# Design review of a minibinder against TRM112

The target is the multifunctional methyltransferase subunit TRM112 from Saccharomycetales.

Target sequence: MKLLTANFVQCTVKACGSSPDCFPLHFDQQVPDIPLELVHEDVDFSPEFICNILPRIEWAALLTTARELGNTQLPEAKPEIENPHAPENEQLLRDLHSLLLETQISQGSMRCANCGHIYFIRDSIPNFLLPGHLVQ

Starting binder sequence: NSKEEILKEFEEFFEIFLFEAEDQNEENFEGFMNAFAGFFKRKFKGDPDREELLEEIKKFFEEIRA

The two are predicted to dock like this:
């Protein structure tokens, strides 16, 4: 699962849908049999793509999840980038590209802060399925 | 922000990220769609086109999965 994906999903427990704590899912709980593992994947750099998706990114959620993965280099405020090709923006755009697109969670767990439910990631595939009693 | 612009942005986003998983099954895909739909409804709360946009995005996900 790419870190960008975590910025576009929330807890699927029906009771959580009205709570602000259902988003983001957190990488802060260690499950002994499924340790957190990150894999780098090379993706062609597209500064235009990063600038296009940036307005859709929940920045506070990205800061939170990135810190849980060990990344503390992002600015506290969402950057405003008018020109994706300006030299002053290149390092920031490359850092976002690397974090959002090239950082893959190959294994681990995600915790809902509202209900405590744990979602597992195996073979880079998140499992958002719920036991039948939680679906409704 | 036209409906077409929003739809194109999400289609472009998901083409890059969802097709990297080789072994998505029907149930895992449904789980993901529910997680995204919950987020989308919250993010676009009050948008008069929200329900239509979500339906179009779901159709796109079903098409790229097939």
């Amino acid at each position: 699962m790419k870190l960008l994906t975590a910025n576009f999903v929330q807890c699927t427990v029906k009771a959580c849908g009205s709570s602000p704590d259902c988003f983001p899912l957190h990488f802060d709980q260690q499950v002994p049999d499924i340790p957190l593992e990150l894999v780098h994947e090379d993706v062609d750099f597209s500064p235009e793509f990063i600038c296009n998706i940036l307005p859709r990114i929940e920045w506070a959620a990205l800061l939170t999840t990135a810190r849980e993965l060990g990344n503390t280099q992002l600015p506290e405020a969402k950057p405003e980038i008018e020109n994706p090709h300006a030299p002053e923006n290149e390092q920031l755009l490359r850092d976002l590209h690397s974090l959002l697109l090239e950082t893959q969670i190959s294994q681990g767990s995600m915790r809902c802060a509202n209900c405590g439910h744990i979602y597992f990631i195996r073979d880079s595939i998140p499992n958002f399925l719920l036991p039948g009693h939680l679906v409704q | 922000n036209s409906k077409e612009e929003i739809l194109k942005e999400f289609e472009e986003f998901f083409e890059i990220f969802l097709f990297e998983a080789e072994d998505q099954n029907e149930e895992n895909f449904e789980g993901f769609m529910n997680a995204f739909a919950g987020f989308f409804k919250r993010k676009f709360k009050g948008d008069p086109d929200r329900e239509e946009l979500l339906e179009e995005i779901k159709k796109f996900f079903e098409e790229i999965r097939a």

Every structure and every effect on binding described here comes from computation, not experiment.

Step 1. What I6L and F39H do to predicted binding is leave it about as is, so the starting binder remains the working design. Position 6, in the binder's first helix, only grazes target R56 with either side chain. In the second helix, F39 lies against target N7, F8, V9 and F23; histidine keeps the last three and trades N7 for Q10. Another flat ring apparently fills this space adequately, despite being more polar.

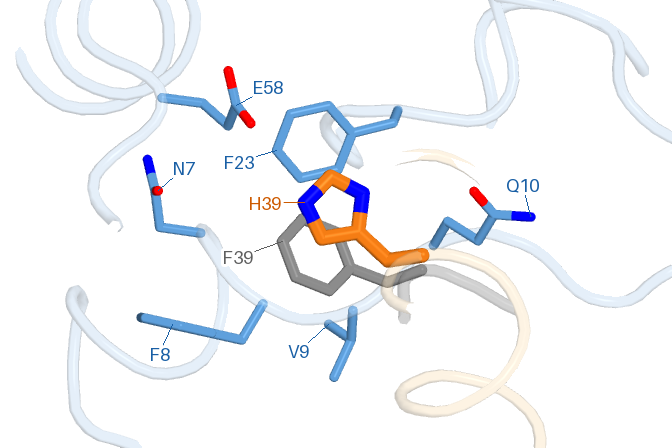
F39H, with the old side chain in gray, the new one in orange, and target residues including F8, V9, Q10 and F23 in blue. These views use one predicted model apiece and draw its polar contacts as dashes; the text goes by what most predictions agree on, which may be fewer bonds.

Step 2. I16V probably leaves the binder holding the target more tightly, as modelled, and it enters the working design. In the first helix, isoleucine rests against target F49, whereas valine meets target K2 and L101 as well. Binder F44 also gains contact with target R56. Since the smaller side chain touches more, it may let the helix settle closer.

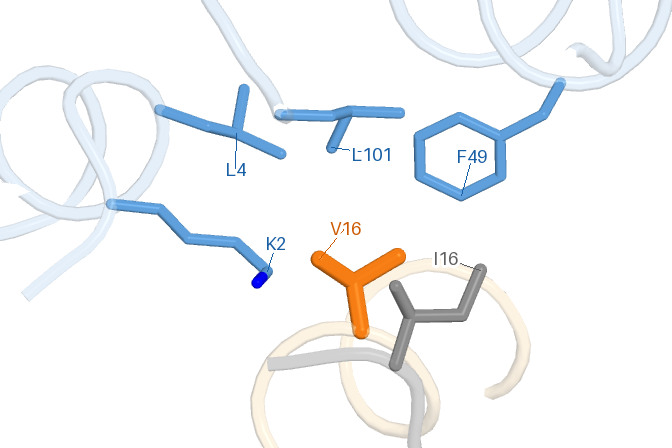
I16V beside target K2, L4, F49 and L101.

Step 3. According to the structural model, V16Q, G31M and F44E together greatly decrease binding, and they are dropped. The variant cannot be placed reliably on the target, so its contacts are unknown. V16Q puts a polar group by target F49 and L101. In the second helix, G31M adds bulk near target F128 and L129, and F44E removes a ring from target R56. Any of these could contribute.

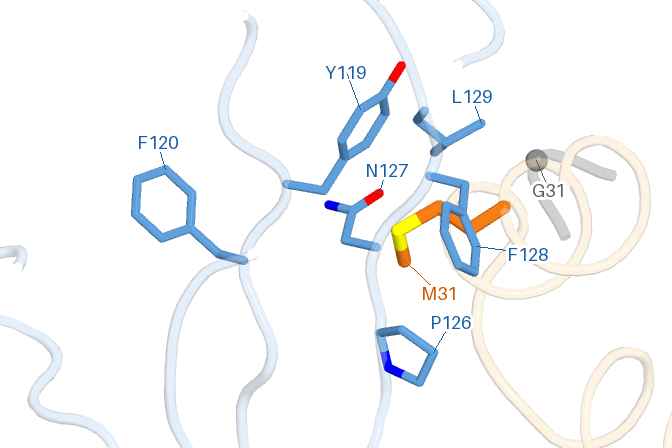
G31M laid onto the earlier design's pose, near target Y119, F128 and L129.

Step 4. Of the two, the working design and the variant with F13I and G31A, the better predicted binder is the variant, and both mutations are kept. In the first helix, F13 contacts target I53, while isoleucine reaches target F8 too. Binder G31 only skims the surface, but alanine's methyl rests on target F128 and L129, and alanine generally favors a helix more than glycine does. Nearby, binder E9 and F10 come to lie against target R56 as binder F44 leaves it. Either mutation could account for the gain.

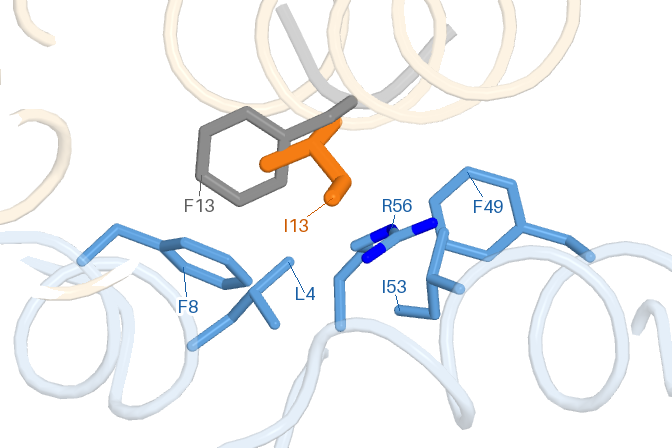
F13I among target L4, F8, F49, I53 and R56.

Step 5. N1Q versus the working design: about equivalent in predicted binding, and not adopted. At the binder's N-terminus, asparagine hardly reaches target R56, and the longer glutamine forms a hydrogen bond to it. Meanwhile, binder E12 loses its hydrogen bond to target N52, and binder F39 parts from target Q10. These changes may cancel, or a bond from a chain end may be worth little.

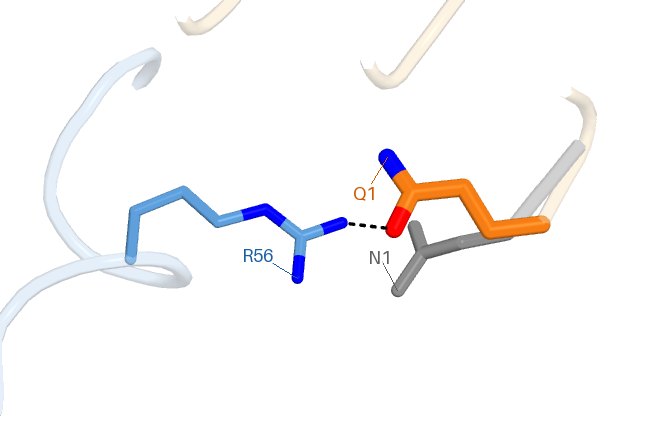
N1Q next to target R56.

Step 6. The variant with D23E, R42W and K43F is predicted to bind far worse, and it is set aside. No dependable bound structure emerges. In the working design, D23 in the first helix touches target I125. In the second, R42 hydrogen-bonds to target Q10 and the S19 backbone, and K43 forms a salt bridge with target E58. Aromatic rings cannot reproduce that polar network, which is a plausible cause, although D23E is not cleared.

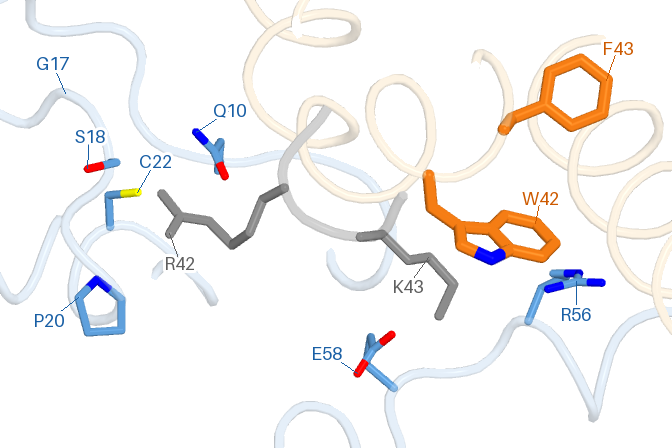
R42W and K43F laid onto the earlier design's pose, near target Q10, R56 and E58.

Step 7. What F10V, D23N and A35M do to computed binding is weaken it greatly, and none is kept. F10, in the first helix, lies on target F8 and R56, but valine makes no lasting contact. Binder N23 scarcely reaches target I125, and binder E9 loses its salt bridge to target R56. In the second helix, M35 retains alanine's contacts with target V9 and F128 and its backbone hydrogen bond with target Q10, while extending to target T12 and Y119. That extra reach either fails to offset the losses or adds strain of its own.

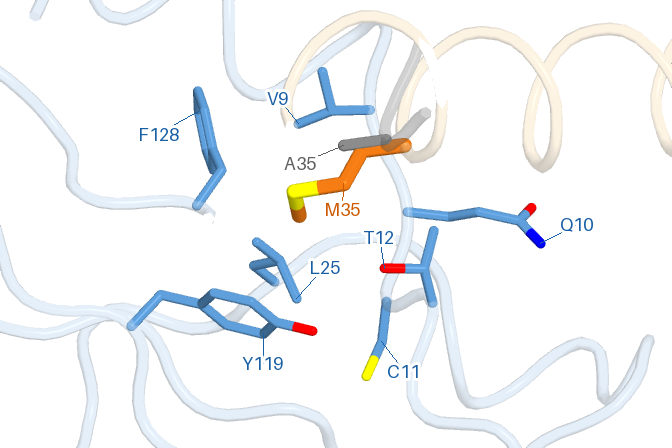
A35M with target V9, Q10, T12, Y119 and F128.

Step 8. F32K probably leaves the binder less tightly bound in the model, so phenylalanine stays. From the second helix, its ring contacts target T5 and F128, whereas lysine keeps only F128. Binder Q24 also loses contact with target I125. A flexible, charged side chain seems a poor substitute for a broad ring on this largely nonpolar patch.

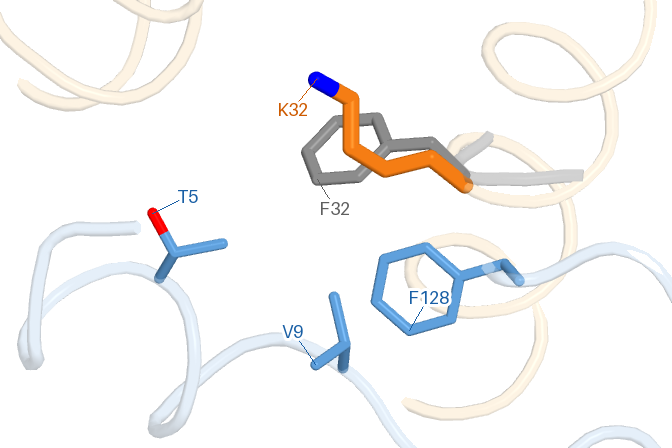
F32K facing target T5, V9 and F128.

Step 9. According to the structural model, I13M with F32M decreases binding, and the working design stands. Binder M13 keeps target F8 and I53 and adds R56, but its neighbor V16 loses target F49 and L101. Binder M32, like lysine before it, holds target F128 and gives up T5. That echo suggests the ring matters at position 32, though I13M may share the cost.

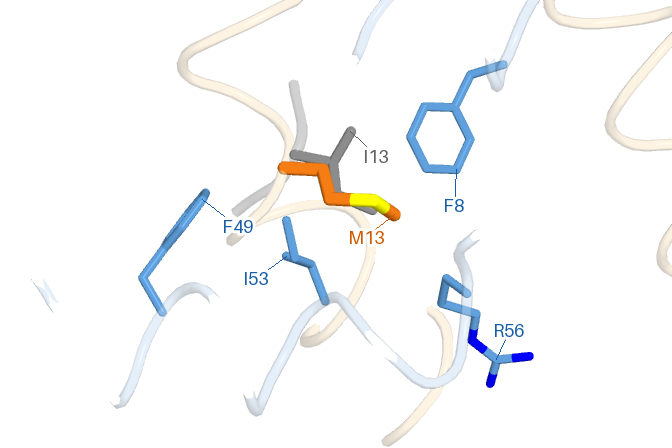
I13M among target F8, F49, I53 and R56.

Step 10. Between the working design and the A31S variant, neither is clearly the better predicted binder, and alanine is retained. Serine sits against target F128 and L129 just as alanine does, and adds a hydrogen bond to the L129 backbone. That bond may only repay the cost of removing water from the hydroxyl.

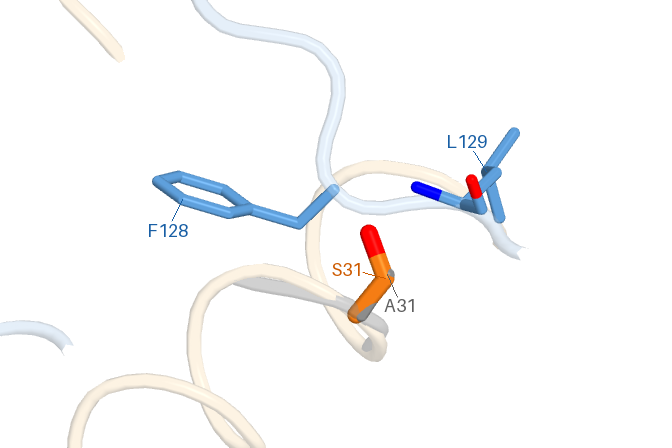
A31S against target F128 and L129.

Step 11. I13F, R42F and K43I versus the working design: far weaker predicted binding, so all are discarded. The model finds no trustworthy placement for this variant. I13F reverses part of step 4, while the other mutations remove the groups that bond to target Q10, S19 and E58. The resemblance to step 6 points to binder R42 and K43, without isolating either.

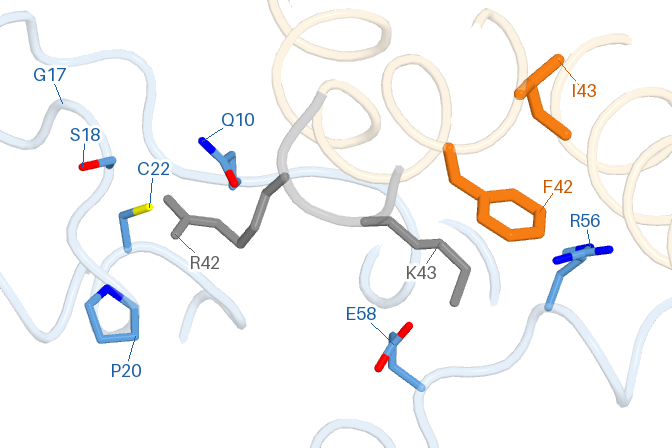
R42F and K43I laid onto the earlier design's pose, near target Q10, R56 and E58.

Step 12. The variant with E9I, G38P and K43L is expected to bind far worse, and it is not carried forward. The binder shifts on the target. In the first helix, E9I exchanges a salt bridge with target R56 for contact with target F49 and I53, while K43L gives up the bridge to target E58. Binder P38 touches target F8 and Q10 where glycine made little contact, but proline may distort the second helix. Lost charge pairs and a disturbed backbone are both credible causes.

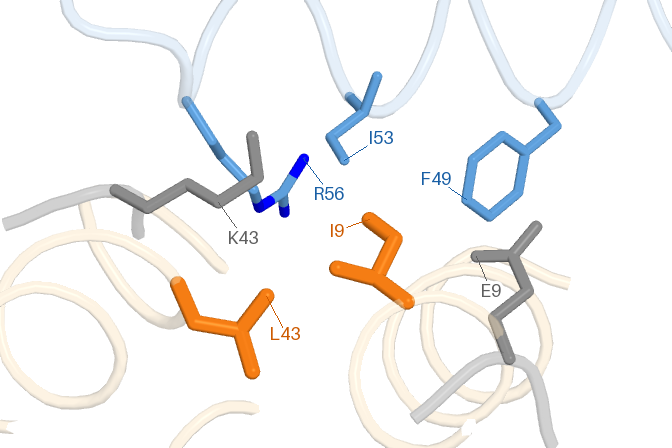
E9I and K43L near target F49, I53 and R56, with the old binder laid onto the new pose.

Step 13. What E12L, N28Q and G38N do to predicted binding is strengthen it, and all three join the working design. In the first helix, E12 touches target F49 and hydrogen-bonds to N52; leucine gives up that bond but lies against target F49, N52 and I53. In the second helix, Q28 keeps asparagine's contact with target L129, and N38 rests on target Q10, which glycine only brushed. Better cover of a nonpolar patch and replacement of a helical glycine could both help.

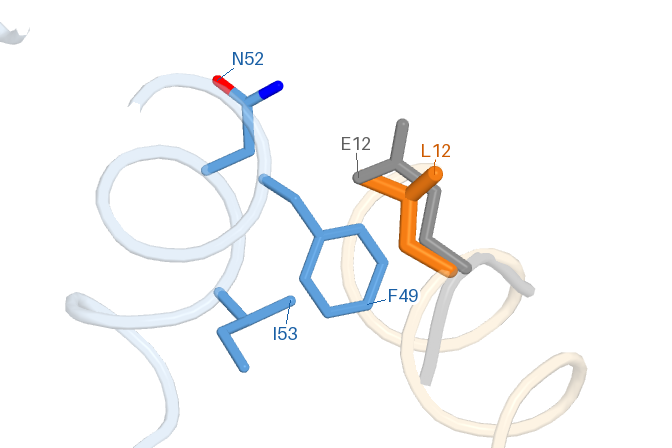
E12L beside target F49, N52 and I53.

Step 14. I13M and A31L probably leave the binder much less tightly bound, by this prediction, and neither is adopted. Binder M13 meets target F8, I53 and R56, as isoleucine now does, and binder L31 still meets target F128 and L129. Binder E27 loses target L129, but the contacts hardly explain so large a drop. Leucine may be too bulky for a site that accepts alanine and serine.

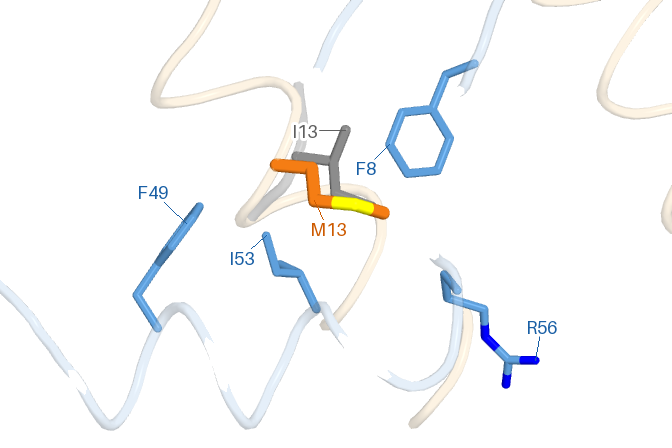
I13M with target F8, F49, I53 and R56 around it.

Step 15. According to the structural model, I6M, L12Y and I13K sharply decrease binding, leaving the working design unchanged. Binder position 6 remains at the fringe of target R56. Binder Y12 keeps only target N52, losing F49 and I53, and binder K13 keeps only target F8. Binder F10 also comes away from target F8 and R56. A larger ring and a charge in this nonpolar cluster may together unseat the first helix.

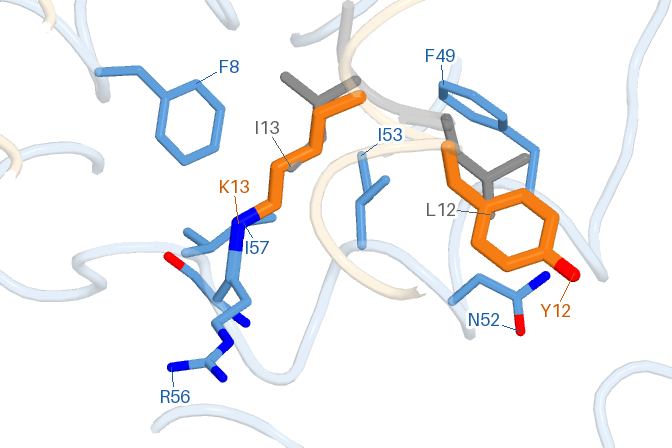
I13K and L12Y near target F8, F49, N52 and I53.

Step 16. The variant with Q24I and E27L binds far worse in the model, and it is set aside. Q24, in the loop between the binder's helices, lies against target I125, and E27, early in the second helix, against target L129. Their replacements scarcely reach those partners, and binder F10 and I13 both lose target F8. Hydrophobic partners evidently do not guarantee a gain from hydrophobic mutations, perhaps because this turn helps position both helices.

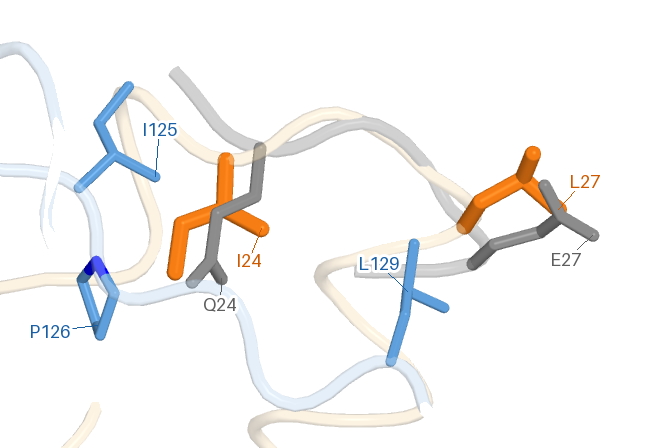
Q24I and E27L near target I125, P126 and L129.

Step 17. E9W and F10M versus the working design: weaker predicted binding, so neither is kept. Binder W9 lies on target F8 and R56 but cannot form glutamate's salt bridge, and binder M10 loses phenylalanine's steady hold on those same residues. Binder E5 takes up a bridge to target R56, yet binder L12 loses target F49 and binder I13 loses target I53. As in step 7, replacing F10 accompanies a loss, though its share is unknown.

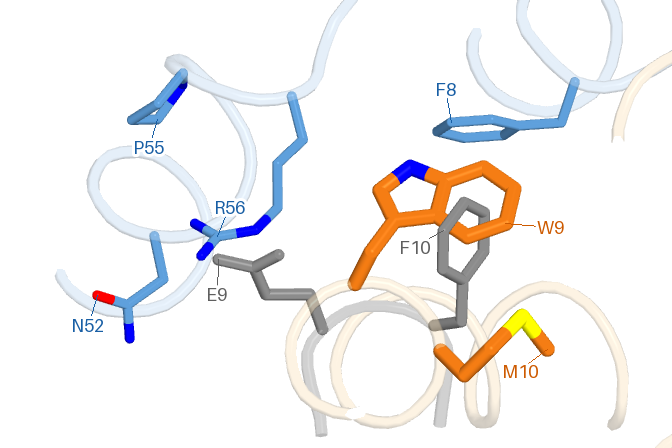
E9W and F10M near target F8, N52, P55 and R56.

The best design overall is the working design from step 13, carrying E12L, F13I, I16V, N28Q, G31A and G38N. It is predicted to bind far better than the starting binder, and its interface is modelled with confidence.

Final sequence: NSKEEILKEFELIFEVFLFEAEDQNEEQFEAFMNAFANFFKRKFKGDPDREELLEEIKKFFEEIRA

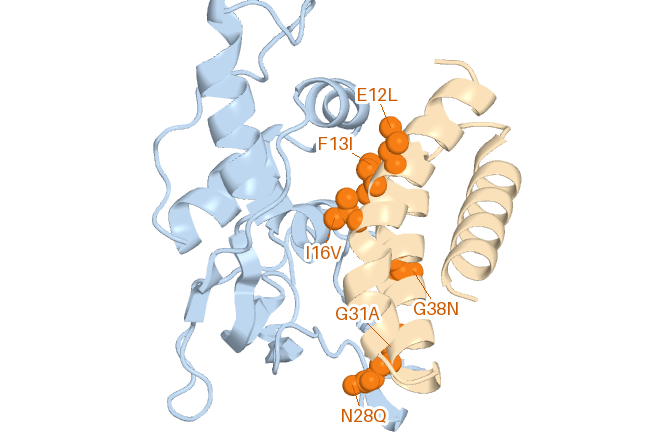
The final complex, with the target in pale blue, the binder in pale orange and the side chains that differ from the start as orange spheres.

The predictions favor a first helix that covers target F8, F49, I53 and L101 with closely fitted nonpolar side chains: phenylalanine at binder position 10, leucine at 12, isoleucine at 13 and valine at 16. Of these, only valine's benefit is shown in isolation. Binder F17 and E20 also contact the target near its N-terminus, but are untested.

On the second helix, the predictions favor small side chains at positions 31 and 35 and phenylalanine at 32, together covering target V9, F128 and L129. Alanine and serine serve about equally at 31, as do phenylalanine and histidine at 39, and asparagine at 38 adds contact with target Q10. Around this core, the favored designs keep polar pairings: binder E9 with target R56, binder R42 with target Q10, and binder K43 with target E58.

The predictions disfavor lysine at binder position 32. With less certainty, because the mutations come in groups, they also argue against lysine or methionine at 13, bulk at 31, proline at 38, loss of the ring at 10, and hydrophobic replacements at 24 and 27 or at the charged positions 9, 42 and 43.